Nanobody variants against Aeropyrum Rpo11

Target sequence: MERLRIIRESRGSYVIQVYGEDHTLGTLLVEAIKRVSNPKLAYYEAVHPMEDIIQVYVKYEDDVDIKEVLRKASDYLLEVIGDFRRRYLEALERRGGGG

Starting nanobody sequence: QVQLVESGGGLVQAGGSLRLSCAASGSSFRIYEVGWYRQAPGKQREVVATSNSGGTTYYADSVKGRFTISRDNDKNTVDLQMNNLKPEDTADYYCRAVVLLSDDYAEAYWGQGTQVTVSS

Folding the sequences together gives this model.
């Protein structure tokens, strides 16, 4: 059971703990959060104890609905991956179809 | 709402010991993580020790073997036993508690701090 946990540090300041992940998701999530919202600060770091745990730190000028930000961020990432898949399949079809 | 009050700070000679205590009060206590942090003059606040609900503890390298964090869930307290104190341990010490409000959402609370001064 791998979970995501949100910790509100103070008004507009959040730490998102993501279990079972590493630098790859950390980088993607920070970029997605920046794209779908306007944080003053966003970064991540890998944290153990022996577990693949990353912590994403996000700070806003004022408070936000952090669950909605994360929903939008995840939707953004799915769209990016979907766009890549679509372009790749189209490229294969053009090469295979030209035969 | 959770309020945290630290106690046990003071002046002590190098090599001595102090025990800091943090008492949590409020309506409900589902604490995920508790810890002690410190801030020396002119420096950033740093983690000293933490303890989570799963029994995992963390200690900063500078305090390993000298400091011990312990929890008393019946009294809603978290203590920091500090042995073999050094002048470098001089700082304001803060208690932090991360309280679970739901399965995937928590909030952090801080105490007002207690001053520890270690003289040589």
């Amino acid at each position: 059971m791998e979970r995501l946990r949100i910790i509100r540090e103070s008004r507009g300041s959040y730490v998102i703990q993501v279990y079972g992940e590493d630098h790859t998701l950390g980088t993607l999530l920070v970029e997605a959060i920046k794209r779908v919202s306007n944080p003053k600060l966003a970064y991540y770091e890998a944290v153990h104890p022996m577990e693949d745990i990353i912590q994403v730190y996000v700070k806003y000028e004022d408070d936000v609905d952090i669950k909605e930000v994360l929903r939008k961020a995840s939707d953004y990432l799915l769209e990016v991956i979907g766009d890549f898949r679509r372009r790749y399949l189209e490229a294969l079809e053009r090469r295979g179809g030209g035969g | 709402q959770v309020q945290l009050v630290e106690s046990g700070g003071g002046l002590v000679q190098a090599g001595g010991s102090l025990r800091l205590s943090c008492a949590a009060s409020g309506s409900s206590f589902r604490i995920y993580e508790v810890g002690w942090y410190r801030q020396a003059p002119g420096k950033q606040r740093e983690v000293v020790a933490t303890s989570n609900s799963g029994g995992t503890t963390y200690y900063a390298d500078s305090v390993k073997g000298r400091f011990t964090i312990s929890r008393d869930n019946d009294k809603n307290t978290v203590d920091l036993q500090m042995n073999n104190l050094k002048p470098e341990d001089t700082a304001d010490y803060y208690c932090r508690a991360v309280v679970l409000l739901s399965d995937d959402y928590a909030e952090a609370y801080w105490g007002q701090g207690t001053q520890v001064t270690v003289s040589s």

The target was DNA-directed RNA polymerase subunit Rpo11 from Aeropyrum, and the site lay along its strand from Leu4 to Glu9. Numbering is sequential along each chain, without an antibody scheme. All structures and binding outcomes here were computed, not measured.

In the starting design, which was the first lead, CDR3 residues Asp104, Ala106 and Ala108 paired with this strand through backbone hydrogen bonds to target Ile6 and Arg8. Nanobody Arg96 and Glu107 formed salt bridges with target Glu9 and Arg8, respectively, while nanobody Tyr32, Val98, Leu100 and Tyr105 rested against the strand's side chains. Every change below was made in the nanobody, and each variant was built on and compared with the current lead.

The first variant changed Val98 to Leu and Glu107 to Gln, and it was far inferior by the score. Val98 had rested against target Ile7, and Glu107 had paired with the charge of target Arg8. The variant could not be placed reliably on the target, so the effects of a larger hydrophobe and a lost charge could not be separated.

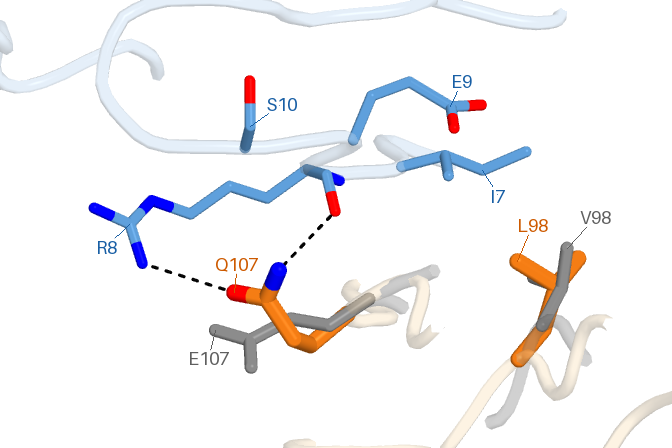
Val98 to Leu and Glu107 to Gln near target Ile7, Arg8 and Glu9, with old side chains gray, new ones orange and target residues blue. Throughout, dashed lines are the polar contacts of just the one model drawn; a bond that most other predictions lack is treated as absent in the text.

Changing Val98 to Ala and Glu107 to Asn also underperformed badly in silico. Alanine offered less surface to target Ile7, and asparagine was shorter than glutamate and uncharged. Either could have mattered, but again no dependable complex emerged.

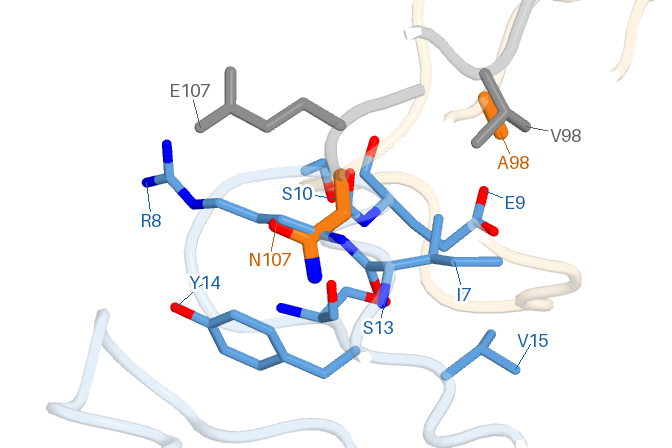
Val98 to Ala and Glu107 to Asn, overlaid on the earlier design's pose near target Ile7, Arg8 and Glu9.

With Asp104 to Trp and Glu107 to Asp, the score was essentially unchanged, and the lead stayed. Trp104 kept the backbone bond to target Ile6 and added side-chain contact with target Ile6 and Lys67. Asp107 retained the salt bridge to target Arg8, but it and Tyr105 stopped lying against that residue, and nanobody Asp103 approached the like-charged target Glu2. Gains and losses may have cancelled.

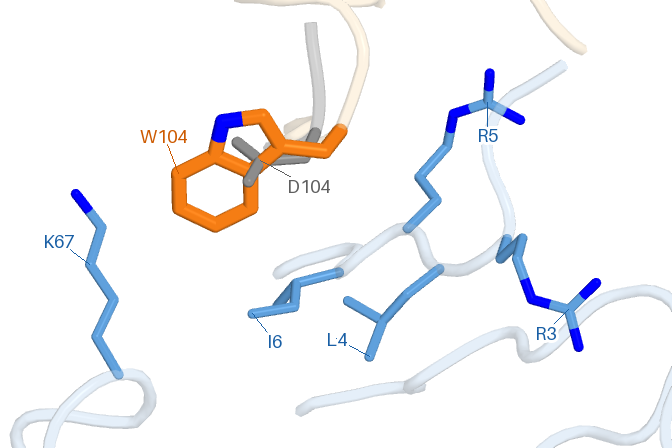
Asp104 to Trp, with target Leu4, Ile6 and Lys67.

Tyr58 to Leu in CDR2, together with Leu100 to Lys, performed about as well as the lead in silico and was not retained. Neither residue at 58 engaged the target consistently. Lys100 gave up the contact of leucine with target Arg5, and nanobody Tyr32 lost a hydrogen bond to target Tyr19, suggesting that both interactions were dispensable.

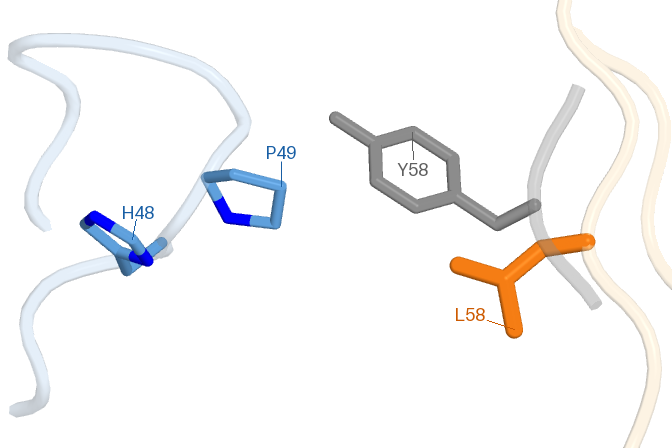
Tyr58 to Leu, with target His48 and Pro49.

The next variant combined Asp104 to Pro, Tyr105 to Val, Ala106 to Tyr and Glu107 to Gln. The modelled interface improved, and this became the current lead. The pose shifted, but the backbone pairing survived. Pro104 met target Leu4, Val105 lay against target Ile6 and Lys67, and Tyr106 spanned target Arg5 and Ile7. Gln107 replaced the salt bridge with hydrogen bonds to the side chain and backbone of target Arg8.

Nanobody Ser102 and Asp103 also gained hydrogen bonds to target Lys67, while Val98 and Leu100 lost their contacts and Tyr32 lost its bond to target Tyr19. Closer coverage of the strand, perhaps helped by proline stiffening the loop, may explain the gain, although no single change could be credited.

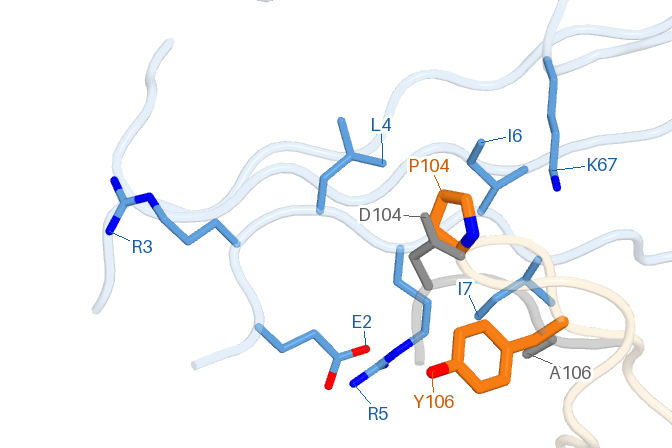
Asp104 to Pro and Ala106 to Tyr, with target Leu4, Arg5, Ile6, Ile7 and Lys67.

Tyr32 to Phe in CDR1 with Pro104 to Glu was expected to reduce affinity sharply. Phe32 stayed against target Arg5 but lacked the hydroxyl that had bonded to it. Glu104 only grazed target Leu4 and Ile6, losing proline's nonpolar contact and backbone bond, and nanobody Ser102 released target Lys67. A flexible, charged residue plausibly suited this hydrophobic patch less well than proline.

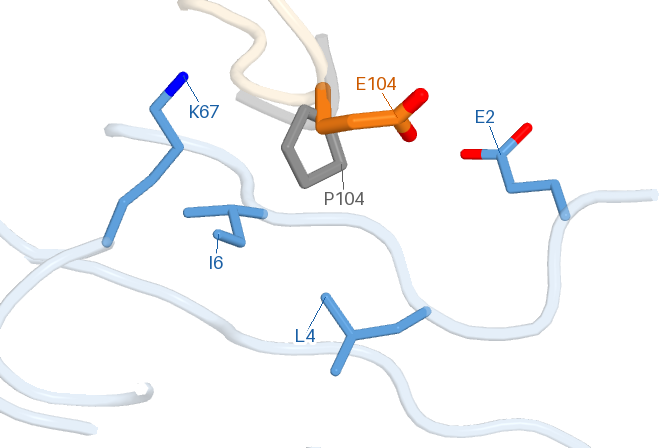
Pro104 to Glu, with target Leu4, Ile6 and Lys67.

A variant carrying Tyr32 to Trp and Asp103 to Ser outperformed the current lead in silico and replaced it. Trp32 lost tyrosine's contacts with target Arg5, so these were apparently not essential. Ser103 preserved the backbone-mediated bond to target Lys67 while removing a negative charge. Elsewhere, nanobody Val98 returned to target Ile7 and Tyr58 reached target His48. The benefit may have been indirect, since neither new side chain added a contact.

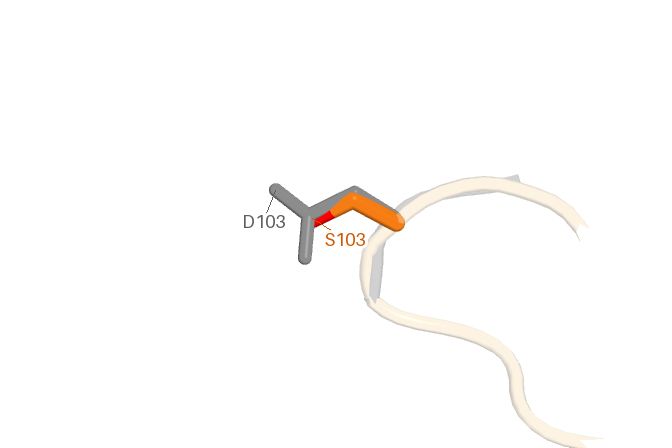
Asp103 to Ser, with no target residue near enough to be drawn.

Arg96 to Tyr and Pro104 to Asp together scored far below the current lead. Arg96 had formed a salt bridge with target Glu9, and Pro104 had covered target Leu4 and Ile6. No reliable binding mode was found. Aspartate had been workable at 104 in the starting loop, so any penalty from it probably depended on the surrounding residues.

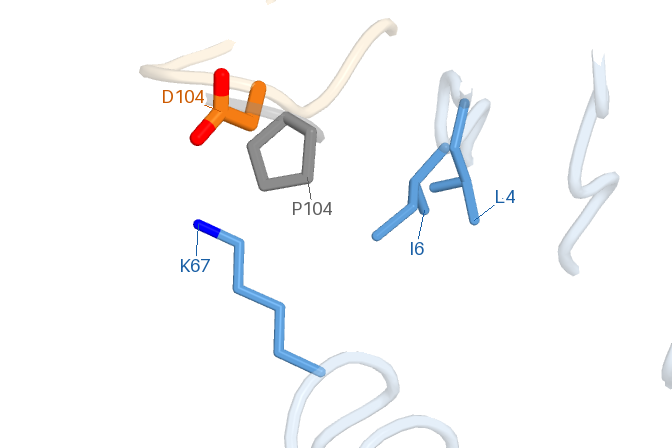
Pro104 to Asp, with target Leu4, Ile6 and Lys67.

For Ser103 to Pro with Ala108 to Lys, a large reduction in affinity was predicted. The old residues had made backbone-mediated bonds to target Lys67 and Arg8, respectively, and Ala108 had also touched target Glu9. Proline may have distorted the loop, or lysine may have crowded the strand, but the model was too uncertain to show either.

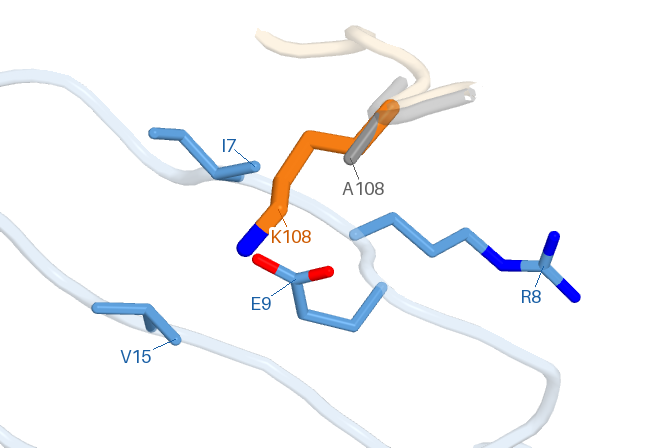
Ala108 to Lys, overlaid on the earlier design's pose near target Arg8, Glu9 and Val15.

When Arg96 was changed to Trp and Tyr106 to Gln, the modelled interface deteriorated severely. Trp96 lost the salt bridge to target Glu9 and only brushed target Arg5. Gln106 kept the backbone pairing and hydrogen-bonded to target Arg5, but lacked the ring's contact with target Arg5 and Ile7. Nanobody Val98, Pro104 and Tyr58 also left target Ile7, Leu4 and His48, respectively, though Pro104 gained target Lys67. Reduced nonpolar coverage was a plausible cause.

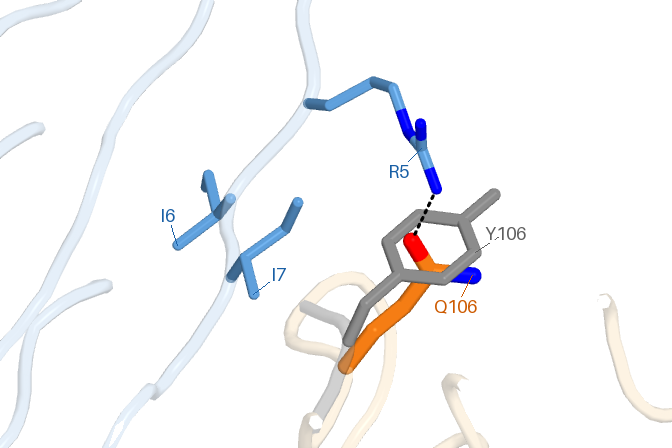
Tyr106 to Gln, with target Arg5, Ile6 and Ile7.

Another variant changed Glu33 to Asp, Val98 to Ala, Gln107 to Leu and Ala108 to Ser, and proved far inferior by the score. It shortened the acid that paired with target Arg5, trimmed the hydrophobe beside target Ile7, removed the amide that bonded to target Arg8 and added a hydroxyl beside target Glu9. Without a trustworthy complex, the loss could not be apportioned.

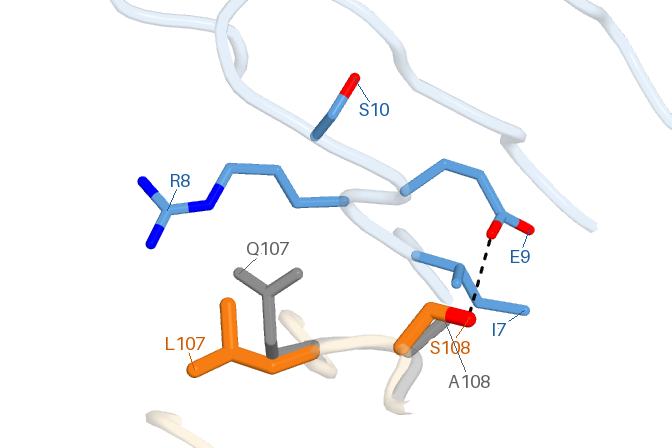
Gln107 to Leu and Ala108 to Ser, with target Ile7, Arg8, Glu9 and Ser10.

Arg96 to Phe with Tyr106 to Phe underperformed by a wide margin in silico. Phe106 reproduced tyrosine's contacts with target Arg5 and Ile7 and its backbone pairing, whereas Phe96 lost the link to target Glu9 and the pose shifted. This pointed tentatively to position 96, where every aromatic replacement had accompanied a large decline, although the missing hydroxyl at 106 could also have contributed.

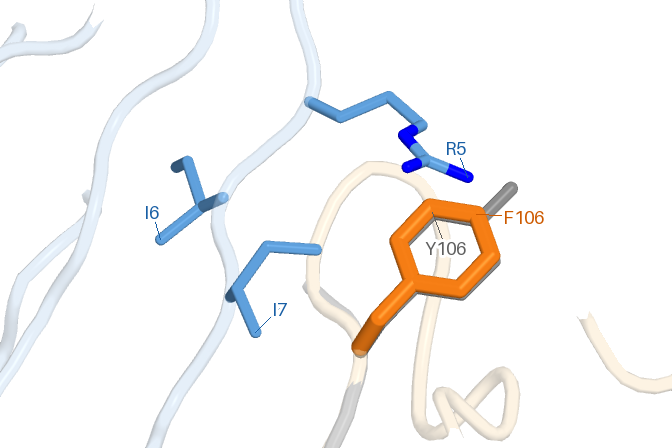
Tyr106 to Phe, with target Arg5, Ile6 and Ile7.

Changing Ser102, Ser103, Pro104 and Tyr106 all to Asn was expected to reduce affinity greatly. Asn102 lost the bond to target Lys67, although Asn103 kept its own. Asn104 abandoned target Leu4 and Ile6 and merely skimmed target Lys67. Asn106 maintained the pairing, bonded further to the backbone of target Ile6 and touched target Ile7, but no longer covered target Arg5. Small amides seemed poor substitutes for the two rings.

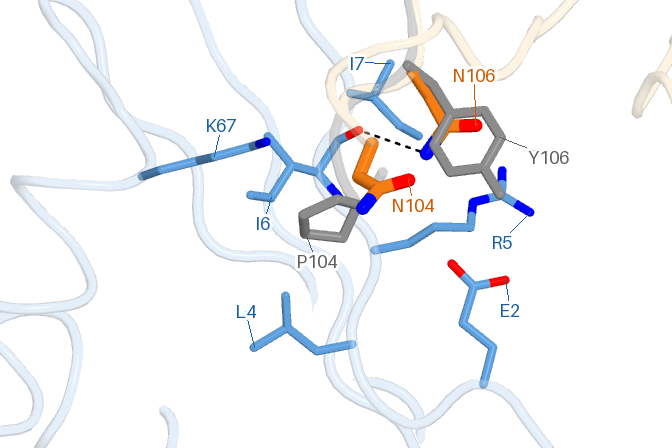
Pro104 to Asn and Tyr106 to Asn, with target Leu4, Arg5, Ile6, Ile7 and Lys67.

With Tyr58 to Leu, Leu101 to His, Ser102 to Gly and Tyr106 to Ser, the modelled interface deteriorated. Leu58 touched target Val47 as well as His48, position 101 remained unengaged, and Gly102 lost the bond to target Lys67. Ser106 kept the pairing but exchanged the ring's broad contact for a hydrogen bond to target Arg5.

In the shifted pose, nanobody Trp32 reached target Arg5, while Glu33 traded its salt bridge there for a bond to target Gln17. Nanobody Pro104 lost target Leu4 and its backbone bond to target Ile6. The new contacts apparently did not offset the loosened CDR3.

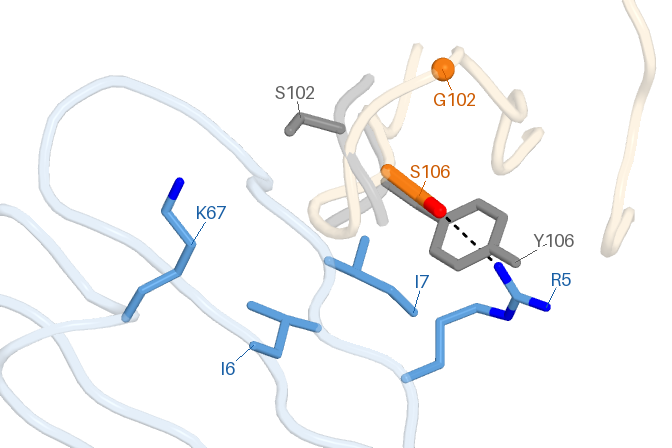
Ser102 to Gly and Tyr106 to Ser, with target Arg5, Ile6, Ile7 and Lys67.

Ser28 to Asn in CDR1 with Val98 to Leu was expected to enhance affinity, and the variant became the current lead. Position 28 had no lasting target contact before or after. Leu98 lay against target Ile7 as valine had, perhaps filling the space better. Nanobody Tyr58 left target His48 and Arg96 lost its salt bridge to target Glu9, so neither interaction was indispensable, and the contacts did not fully explain the gain. Leu98 and Gln107, unfavorable as a pair in the starting design, now coexisted in a superior one.

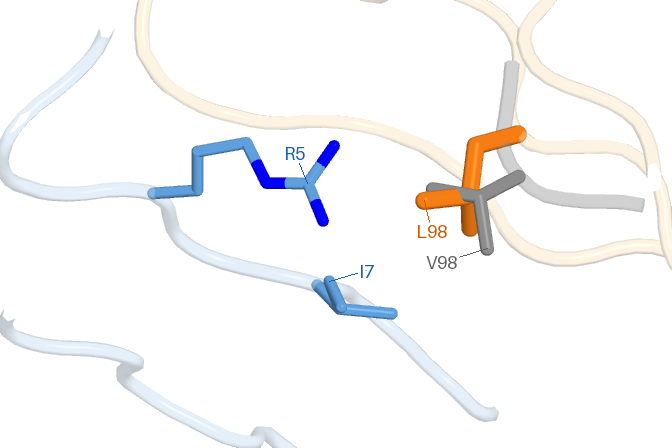
Val98 to Leu, with target Arg5 and Ile7.

The combination of Leu98 to Phe, Leu101 to Ile, Val105 to Thr and Tyr106 to Leu was markedly inferior by the score. It put a bulkier group beside target Ile7, altered a residue that only grazed target Arg8, and introduced polarity beside target Ile6. It also removed the phenol that by now contacted target Arg5 and hydrogen-bonded to target Glu2. No credible placement resulted, leaving the cause unresolved.

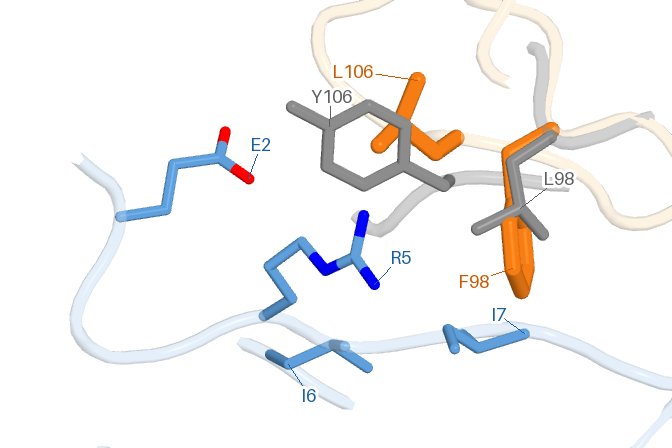
Leu98 to Phe and Tyr106 to Leu, overlaid on the earlier design's pose near target Glu2, Arg5, Ile6 and Ile7.

The best design overall carried Asn28, Trp32, Leu98, Ser103, Pro104, Val105, Tyr106 and Gln107 as its changes. It was far superior to the start by the score, and its interface was predicted with confidence.

Final nanobody sequence: QVQLVESGGGLVQAGGSLRLSCAASGSNFRIWEVGWYRQAPGKQREVVATSNSGGTTYYADSVKGRFTISRDNDKNTVDLQMNNLKPEDTADYYCRALVLLSSPVYQAYWGQGTQVTVSS

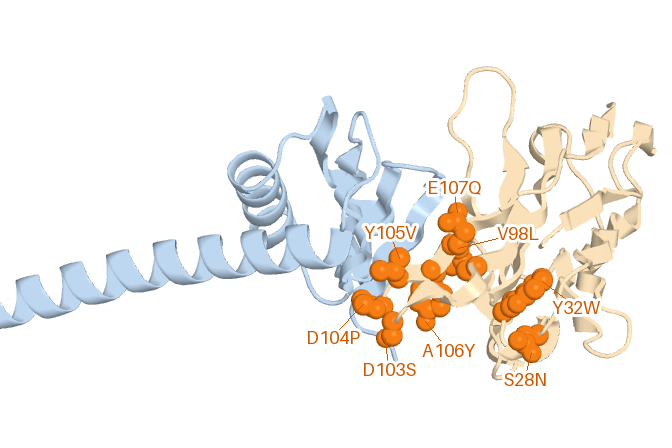
The final complex, with the target pale blue, the nanobody pale orange and side chains differing from the start as orange spheres.

Overall, the predictions favored a CDR3 that paired its backbone with target Ile6 and Arg8 through positions 104, 106 and 108 and covered the neighboring side chains. The preferred nanobody residues were proline at 104 against target Leu4 and Ile6, a compact hydrophobe at 105 against target Ile6 and Lys67, tyrosine at 106 over target Glu2 and Arg5, and a medium aliphatic residue at 98 against target Ile7. Polar support came from nanobody Glu33 at target Arg5, Ser102 and Ser103 at target Lys67, Gln107 at target Arg8, and framework Trp110 at target Glu9, which nanobody Ala108 also touched.

The predictions disfavored variants with acids or amides replacing Pro104, polar residues replacing Tyr106, alanine at 98, larger residues at 108, or aromatics at 96. Arg96 remained preferred even though it ended near the like-charged target Arg5. Because changes were always tested in combination, these preferences were inferences that depended on the surrounding loop.